# A nanobody against a GNAT acetyltransferase domain

The target is an acetyltransferase (GNAT) domain-containing protein from *Arcanobacterium phocae*.

Target sequence: MEQKQAIFSDSDTFSGDEIQQLYDSVGWSSYTQQLEVLLAGLRQSTRVVTARQNGKLIGLCRLMSDGATIVYIQDILVSPEFQRTSVGSRLLMLALEPYSGVRQKVLLTDNEEQQRAFYMKHGFTEIQDYSSSELRAFVQIHGV

Starting nanobody: EVQLVESGGGLVQAGGSLRLSCVASGITIEDEVMAWYRQPPGNERDWVATILGELTSYADSVKGRFTVSRDNAKNTLYLQMNSLEPEDTATYYCWDADEQIWGQGTLVTVSS

Modelled complex:
């Protein structure tokens, strides 16, 4: 019954205030301290799927892709009151739907068991557990 | 109490088909994220497919050969497996991600 009230869209338009409220609600305040940079990133993202309940933005998933060889999942976030629902999974599955044929799907996330479990239920494997074991990942992240 | 019971496994020759069933009790699967995993002889569990509502996703190794579906009236998850190969030999488990509950598994053996 709760899911009948949430509306998902891949063509939504949203305000800076809505984005600030959503990102702040999950503690991602470093993003909203440079809101215009975040908004520019959202505009440049290949695909953004939103979830709304009663008009309120309650979740978002965004990704970058060349449409053919790679998809990078940058953000999935759901407001705290909806985190015990299927909203996050629905956002991810809807965001990835056009890319079912893309061989490489990649993301980075915090070292939290709950996030690990979330991605594993959607078929992701941590790189150190990948069965071929022939891959390395390299990162350069400022502020750590 | 939530329980998931798999059935439909067995011995099949390469190229054959099987349909696995997973009957759920204690939950209503209609709104759950449900998945199939398999564990080949050895030790690693591999993701096979996920379903949420009408949304589905598949591992590359089974895409085009396997289909996940469900019958909400029977509270049952299905995995239709076609064009089976010896590499598909495994114990197949259904999984409710939100409850973090596994079924007991059903063995599929594909002979060459």

The site includes target helix residues S86, S89, R90, M93, L94, E113, A117, M120, K121 and H122, and loop residues T85, S100, G101 and G123. Numbering is sequential along each chain, with no antibody scheme. All structures and outcomes here are model predictions, untested at the bench.

Each round changes the nanobody's parent sequence, the best design so far, and is compared with it. Changes are discarded unless the answer says they are kept.

## CDR2 and the target helix around R90

Q: Round 1 makes T50G and L52E. Binder T50 touches target M93 and hydrogen-bonds to the K121 backbone, while binder L52 rests against target S86, S89, R90 and M93. What happens?

A: Computed binding drops sharply, and the model cannot place the binder reliably. Losing a hydrogen bond and putting charge into a packed spot could both contribute.

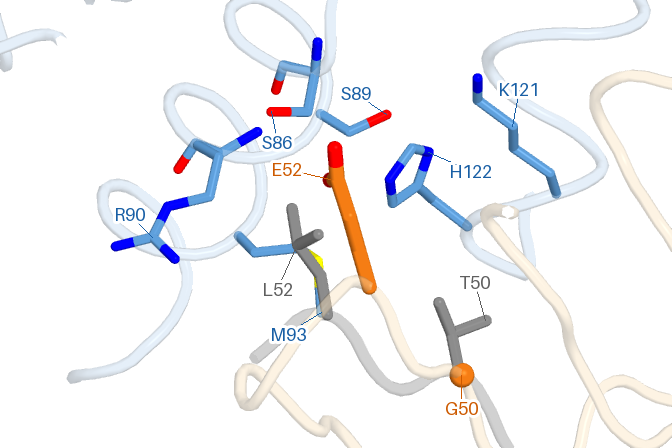
L52E and T50G with target S86, S89, R90, M93 and K121; close-ups show old side chains in gray, new ones in orange and target residues in blue. In every panel, a dashed line is a polar contact in that particular model; some don't hold up in repeat predictions, and the text doesn't count them.

Q: Round 2 makes A35V and L55S. Binder A35 grazes target K121, and binder L55 lies against target R90, M93 and L94. How does it fare?

A: It comes out far behind in the prediction, with no dependable pose. Serine probably covers the greasy patch poorly, though valine may share the blame.

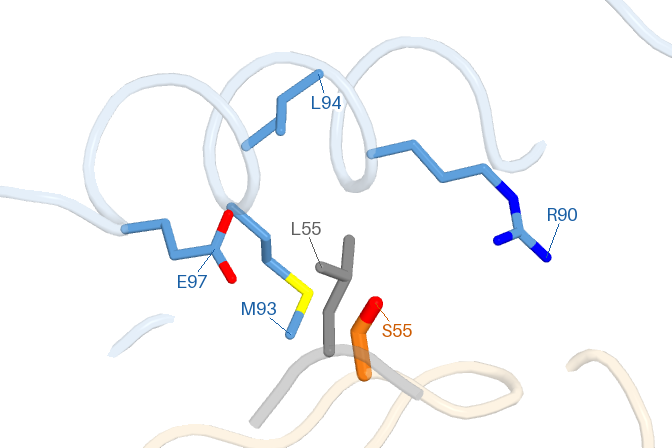
L55S with target R90, M93, L94 and E97.

Q: Round 3 makes L55I at that same patch, plus A97S, where the binder's alanine touches target K121. What follows?

A: Computed binding is about level. The pose shifts: binder I55 meets target M93 and E97, and binder S97 meets target S86. Binder D31 and V33 gain contacts with target R90, while binder T50 loses its hydrogen bond. Gains and losses seem to cancel.

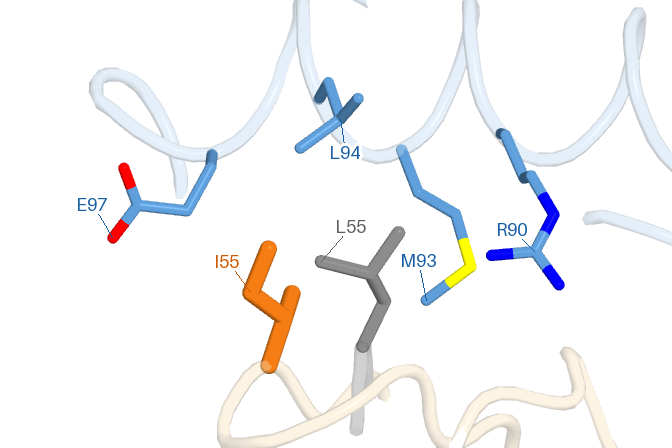
L55I with target R90, M93, L94 and E97.

Q: Round 4 pairs D31N, where the binder only brushes target S86, with L52F at the leucine against target S86, S89, R90 and M93. What is the result?

A: The pair is expected to hurt badly, and no trustworthy pose emerges. The ring may be too bulky for leucine's place.

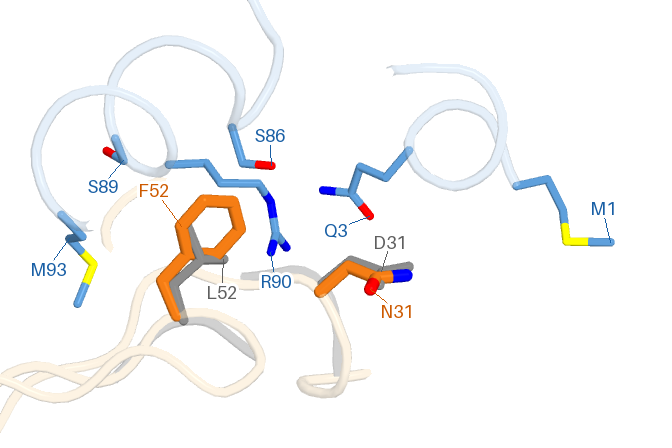
L52F and D31N laid onto the parent's pose, with target S86, S89, R90 and M93.

## CDR2 and CDR3

Q: Round 5 makes I51L and Q100R. Binder I51 has no lasting target contact, and binder Q100 skims target A117. Does the prediction move?

A: Computed binding goes down. Neither new residue touches the target consistently, so the contacts do not explain the loss.

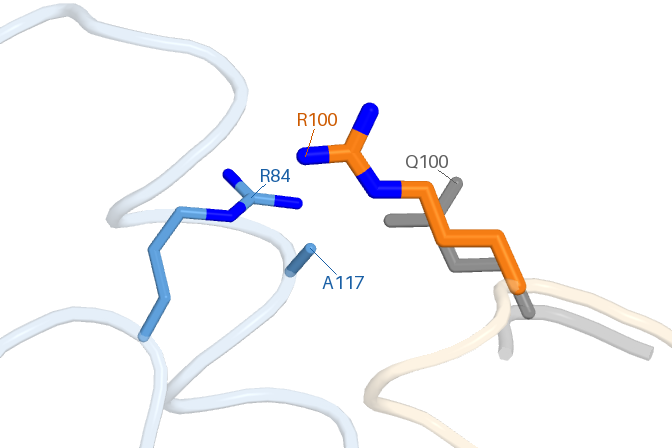
Q100R with target R84 and A117.

Q: Round 6 makes G53D and A97P. Binder G53 has no regular contact, and binder A97 touches target K121. What happens?

A: The variant comes out far ahead in the prediction, and both changes are kept. Binder D53 forms a salt bridge with target R90, binder P97 still meets target K121, and binder W95 gains contact with target M120. Charge pairing and a stiffer CDR3 are plausible causes, but their shares are unknown.

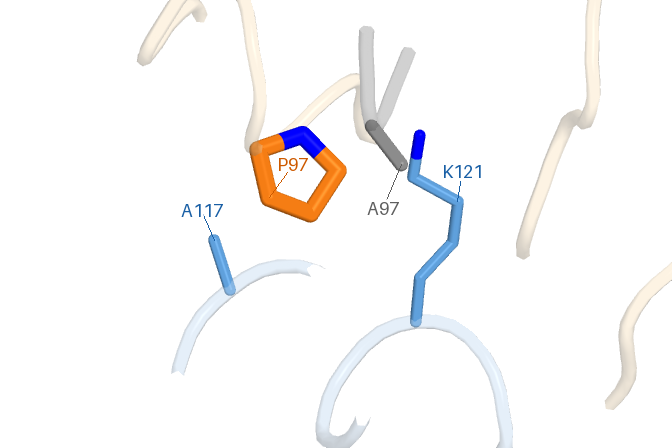
A97P with target A117 and K121, the old binder laid onto the new pose.

Q: Round 7 makes D53G and L55F. Binder D53 pairs with target R90, and binder L55 covers target R90, M93 and L94. How does it compare?

A: Computed binding falls steeply, leaving the pose uncertain. Removing the salt bridge and enlarging the leucine could each be costly.

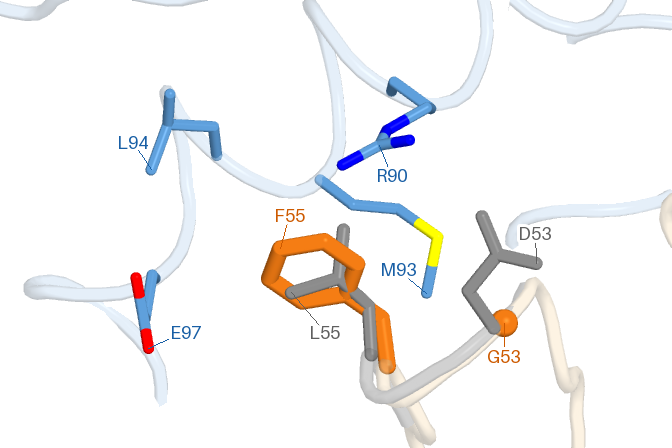
L55F and D53G with target R90, M93 and L94.

Q: Round 8 makes L55F at that patch again, now with P97G at the proline touching target K121. What results?

A: This is expected to hurt greatly. Binder F55 reaches target M93 and L94 but misses R90, and binder E54 loses its salt bridge to that arginine. Binder G97 hardly reaches target K121. An ill-fitting ring and a looser loop may both matter.

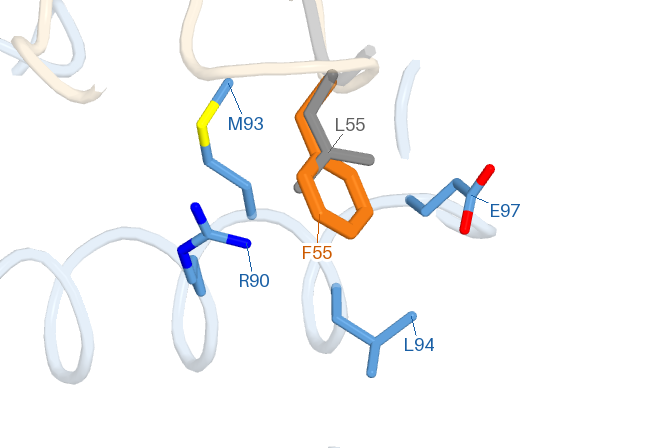
L55F with target R90, M93 and L94.

## CDR1 and target K121

Q: Round 9 makes E32D and V33S. Binder E32 has no persistent contact, and binder V33 leans on target K121. What is the outcome?

A: Computed binding goes up, and both changes are kept. Binder D32 touches target S86, hydrogen-bonds to S89 and forms a salt bridge with K121, while binder D98 loses its bridge to that lysine. Binder S33 hydrogen-bonds to target S89, K121 and H122. Short polar side chains appear to suit this polar cluster.

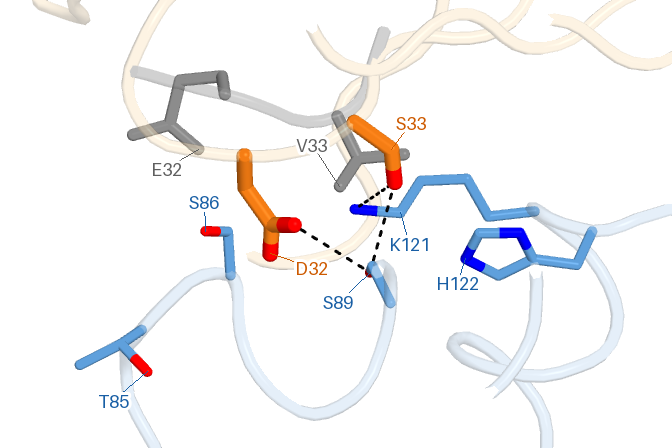
V33S and E32D with target S86, S89, K121 and H122.

Q: Round 10 makes D32Y and W95F. Binder D32 engages target S86, S89 and K121, and binder W95 lies against target A117, M120 and K121. How does it fare?

A: It falls far behind in the prediction. Neither replacement holds a contact, and binder S33 loses some hydrogen bonds. Tyrosine lacks the charge to pair with lysine, and phenylalanine may be too small to replace tryptophan.

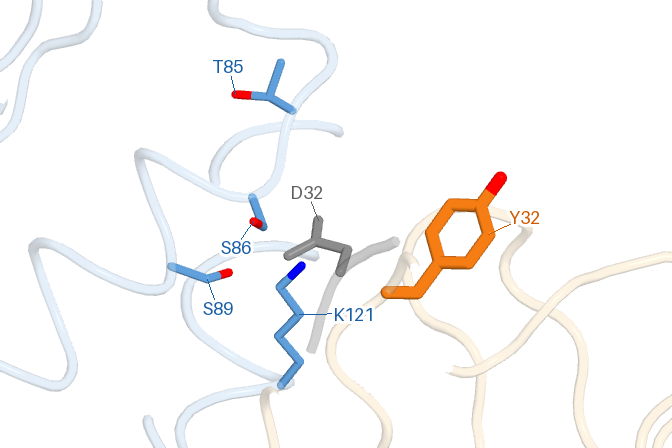
D32Y with target T85, S86, S89 and K121.

Q: Round 11 makes D31S and S33W. Binder D31 grazes target S86, and binder S33 bonds to target S89, K121 and H122. What follows?

A: Computed binding plunges, and the model finds no convincing placement. Tryptophan probably cannot fit where serine makes its hydrogen bonds.

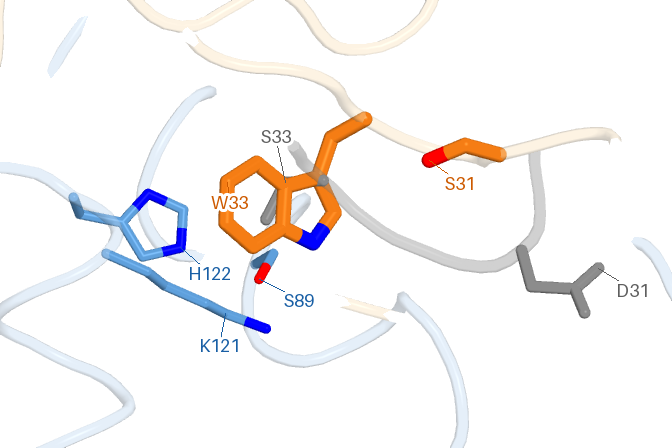
S33W and D31S with target S89, K121 and H122.

## The loops facing both target helices

Q: Round 12 makes T56I and P97D. Binder T56 brushes target M93, and binder P97 sits against target A117 and K121. What happens?

A: The pair is expected to hurt severely, and the pose is unresolved. Despite the nearby lysine, aspartate may be a poor substitute for proline's rigid, nonpolar ring.

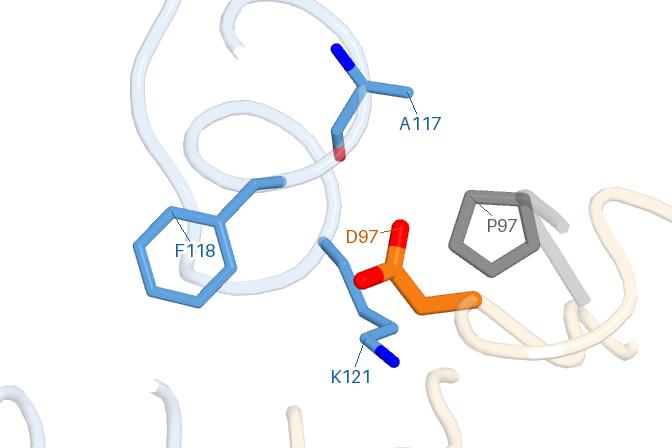
P97D laid onto the parent's pose, with target A117, F118 and K121.

Q: Round 13 makes S33N and L52W. Binder S33 bonds to target S89, K121 and H122, and binder L52 contacts target S86, S89, R90 and M93. How does it compare?

A: It lands far behind in the prediction, without a reliable pose. Both replacements are larger, so crowding is a likely cause.

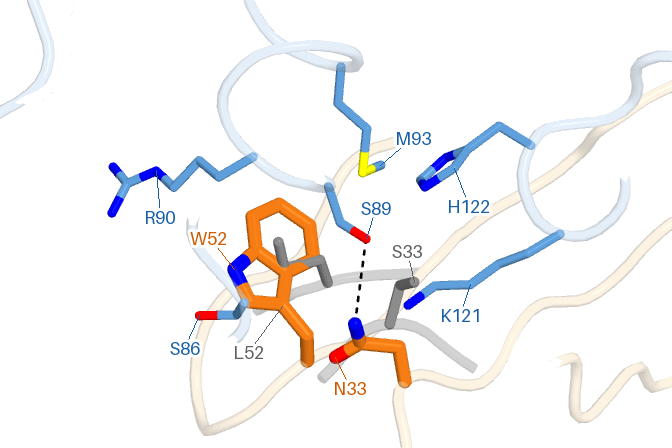
L52W and S33N with target S89, R90, M93, K121 and H122.

Q: Round 14 makes T50I and L55Y. Binder T50 hydrogen-bonds to the target K121 backbone, and binder L55 covers target R90, M93 and L94. What results?

A: Computed binding goes down sharply, and the placement is doubtful. Isoleucine lacks threonine's hydroxyl, and tyrosine may be too large for the patch.

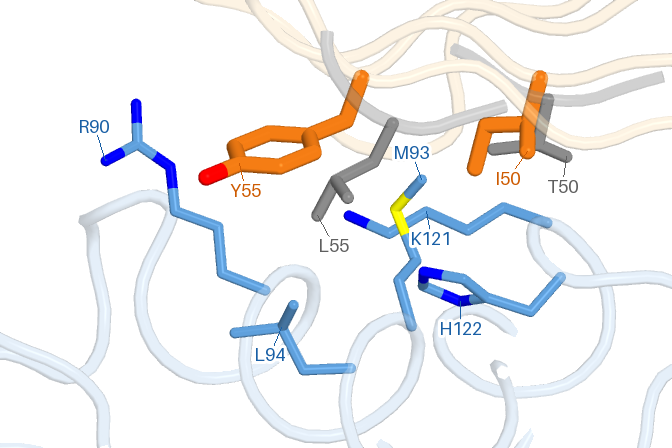
L55Y and T50I with target R90, M93, L94 and K121.

Q: Round 15 makes L52D and P97S. Binder L52 spans target S86, S89, R90 and M93, and binder P97 meets target A117 and K121. What is the outcome?

A: The variant comes out far behind in the prediction. Binder D52 bonds to target S89 and K121, but binder D32 loses those same partners. Binder S97 retains only target K121. The new acid seems merely to displace an existing one while giving up leucine's packing.

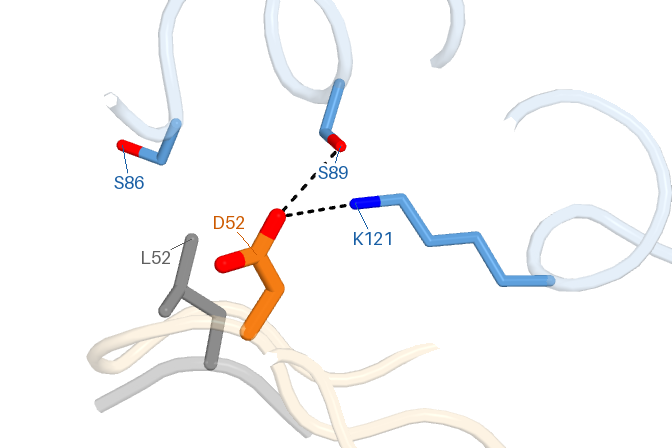
L52D with target S86, S89 and K121, the old binder laid onto the new pose.

Q: Round 16 makes S33D and L52E. Binder S33 bonds to target S89, K121 and H122, and binder L52 rests on the helix from target S86 to M93. How does it fare?

A: Computed binding goes down. The pose shifts, and both new acids form salt bridges with target K121, while binder D32 loses its contacts and serine's hydrogen bonds disappear. The acids probably compete for one lysine.

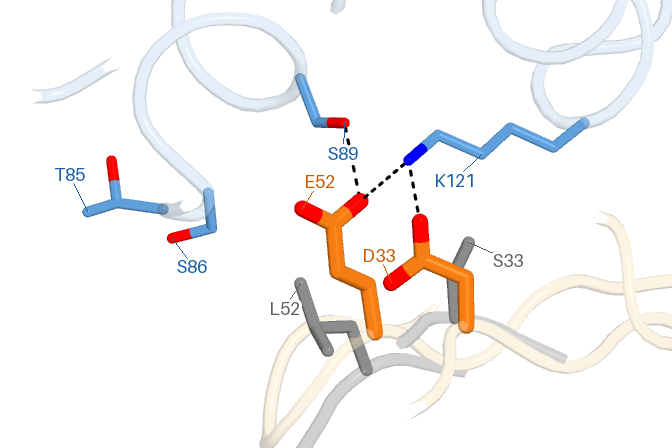
L52E and S33D with target S86, S89 and K121, the old binder laid onto the new pose.

Q: Round 17 makes A35V, at the binder alanine grazing target K121, and L52R, at the leucine against target S86, S89, R90 and M93. What follows?

A: These changes are expected to hurt greatly, and no credible pose appears. Target R90 and K121 may repel the arginine, though A35V is never tested alone.

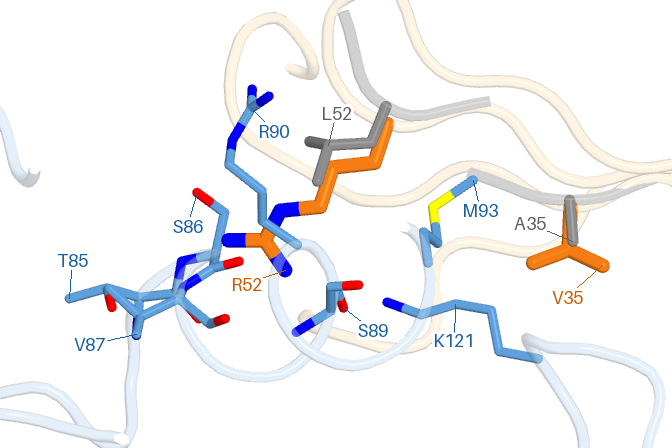
L52R and A35V laid onto the parent's pose, with target S89, R90, M93 and K121.

Q: Round 18 makes D53Y and P97D. Binder D53 pairs with target R90, and binder P97 touches target A117 and K121. What happens?

A: Computed binding drops far below the parent's, with the pose undetermined. Losing both the salt bridge and proline's packing is the likely reason.

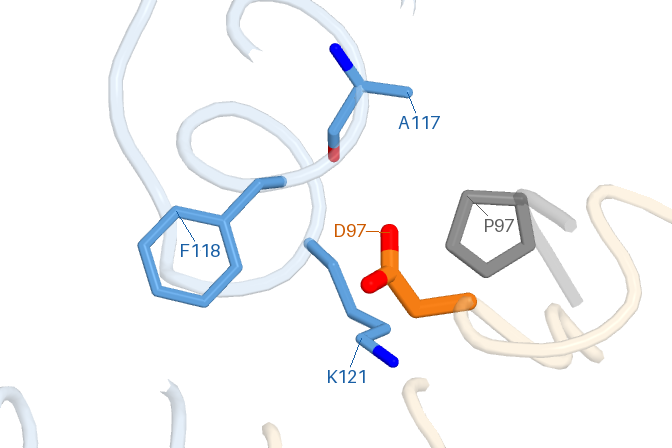
P97D laid onto the parent's pose, with target A117, F118 and K121.

## The whole interface

The best design comes from round 9 and carries E32D, V33S, G53D and A97P. It is far ahead of the start in the prediction, with moderate confidence in its interface.

Final nanobody: EVQLVESGGGLVQAGGSLRLSCVASGITIEDDSMAWYRQPPGNERDWVATILDELTSYADSVKGRFTVSRDNAKNTLYLQMNSLEPEDTATYYCWDPDEQIWGQGTLVTVSS

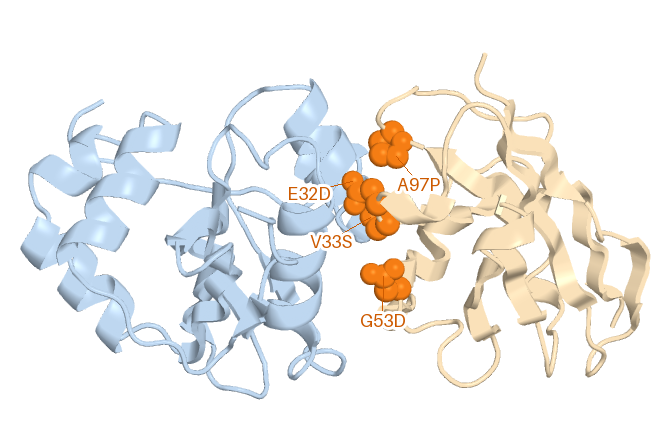
The final complex, with the target pale blue, the binder pale orange and side chains that differ from the start as orange spheres.

Because every round pairs two changes, preferences at single positions are inferences. The predictions favor short polar residues at binder D32 and S33, facing target S89, K121 and H122, and acids at binder D53 and E54, facing target R90. They favor leucine at binder 52 and 55 over the helix bearing target M93, with isoleucine apparently tolerated at 55. Binder W95 and P97 supply a large ring and a rigid one against target A117 and K121.

Binder T50, Y37 and K63 hydrogen-bond to the target backbone at K121, M120 and S100, respectively, and binder W47 covers target H122 and G123, though only T50 among these is varied. The predictions argue against aromatics at binder 32, 52, 53 and 55, larger residues at 33, charge at 52, trading away P97, and crowding more acids around target K121.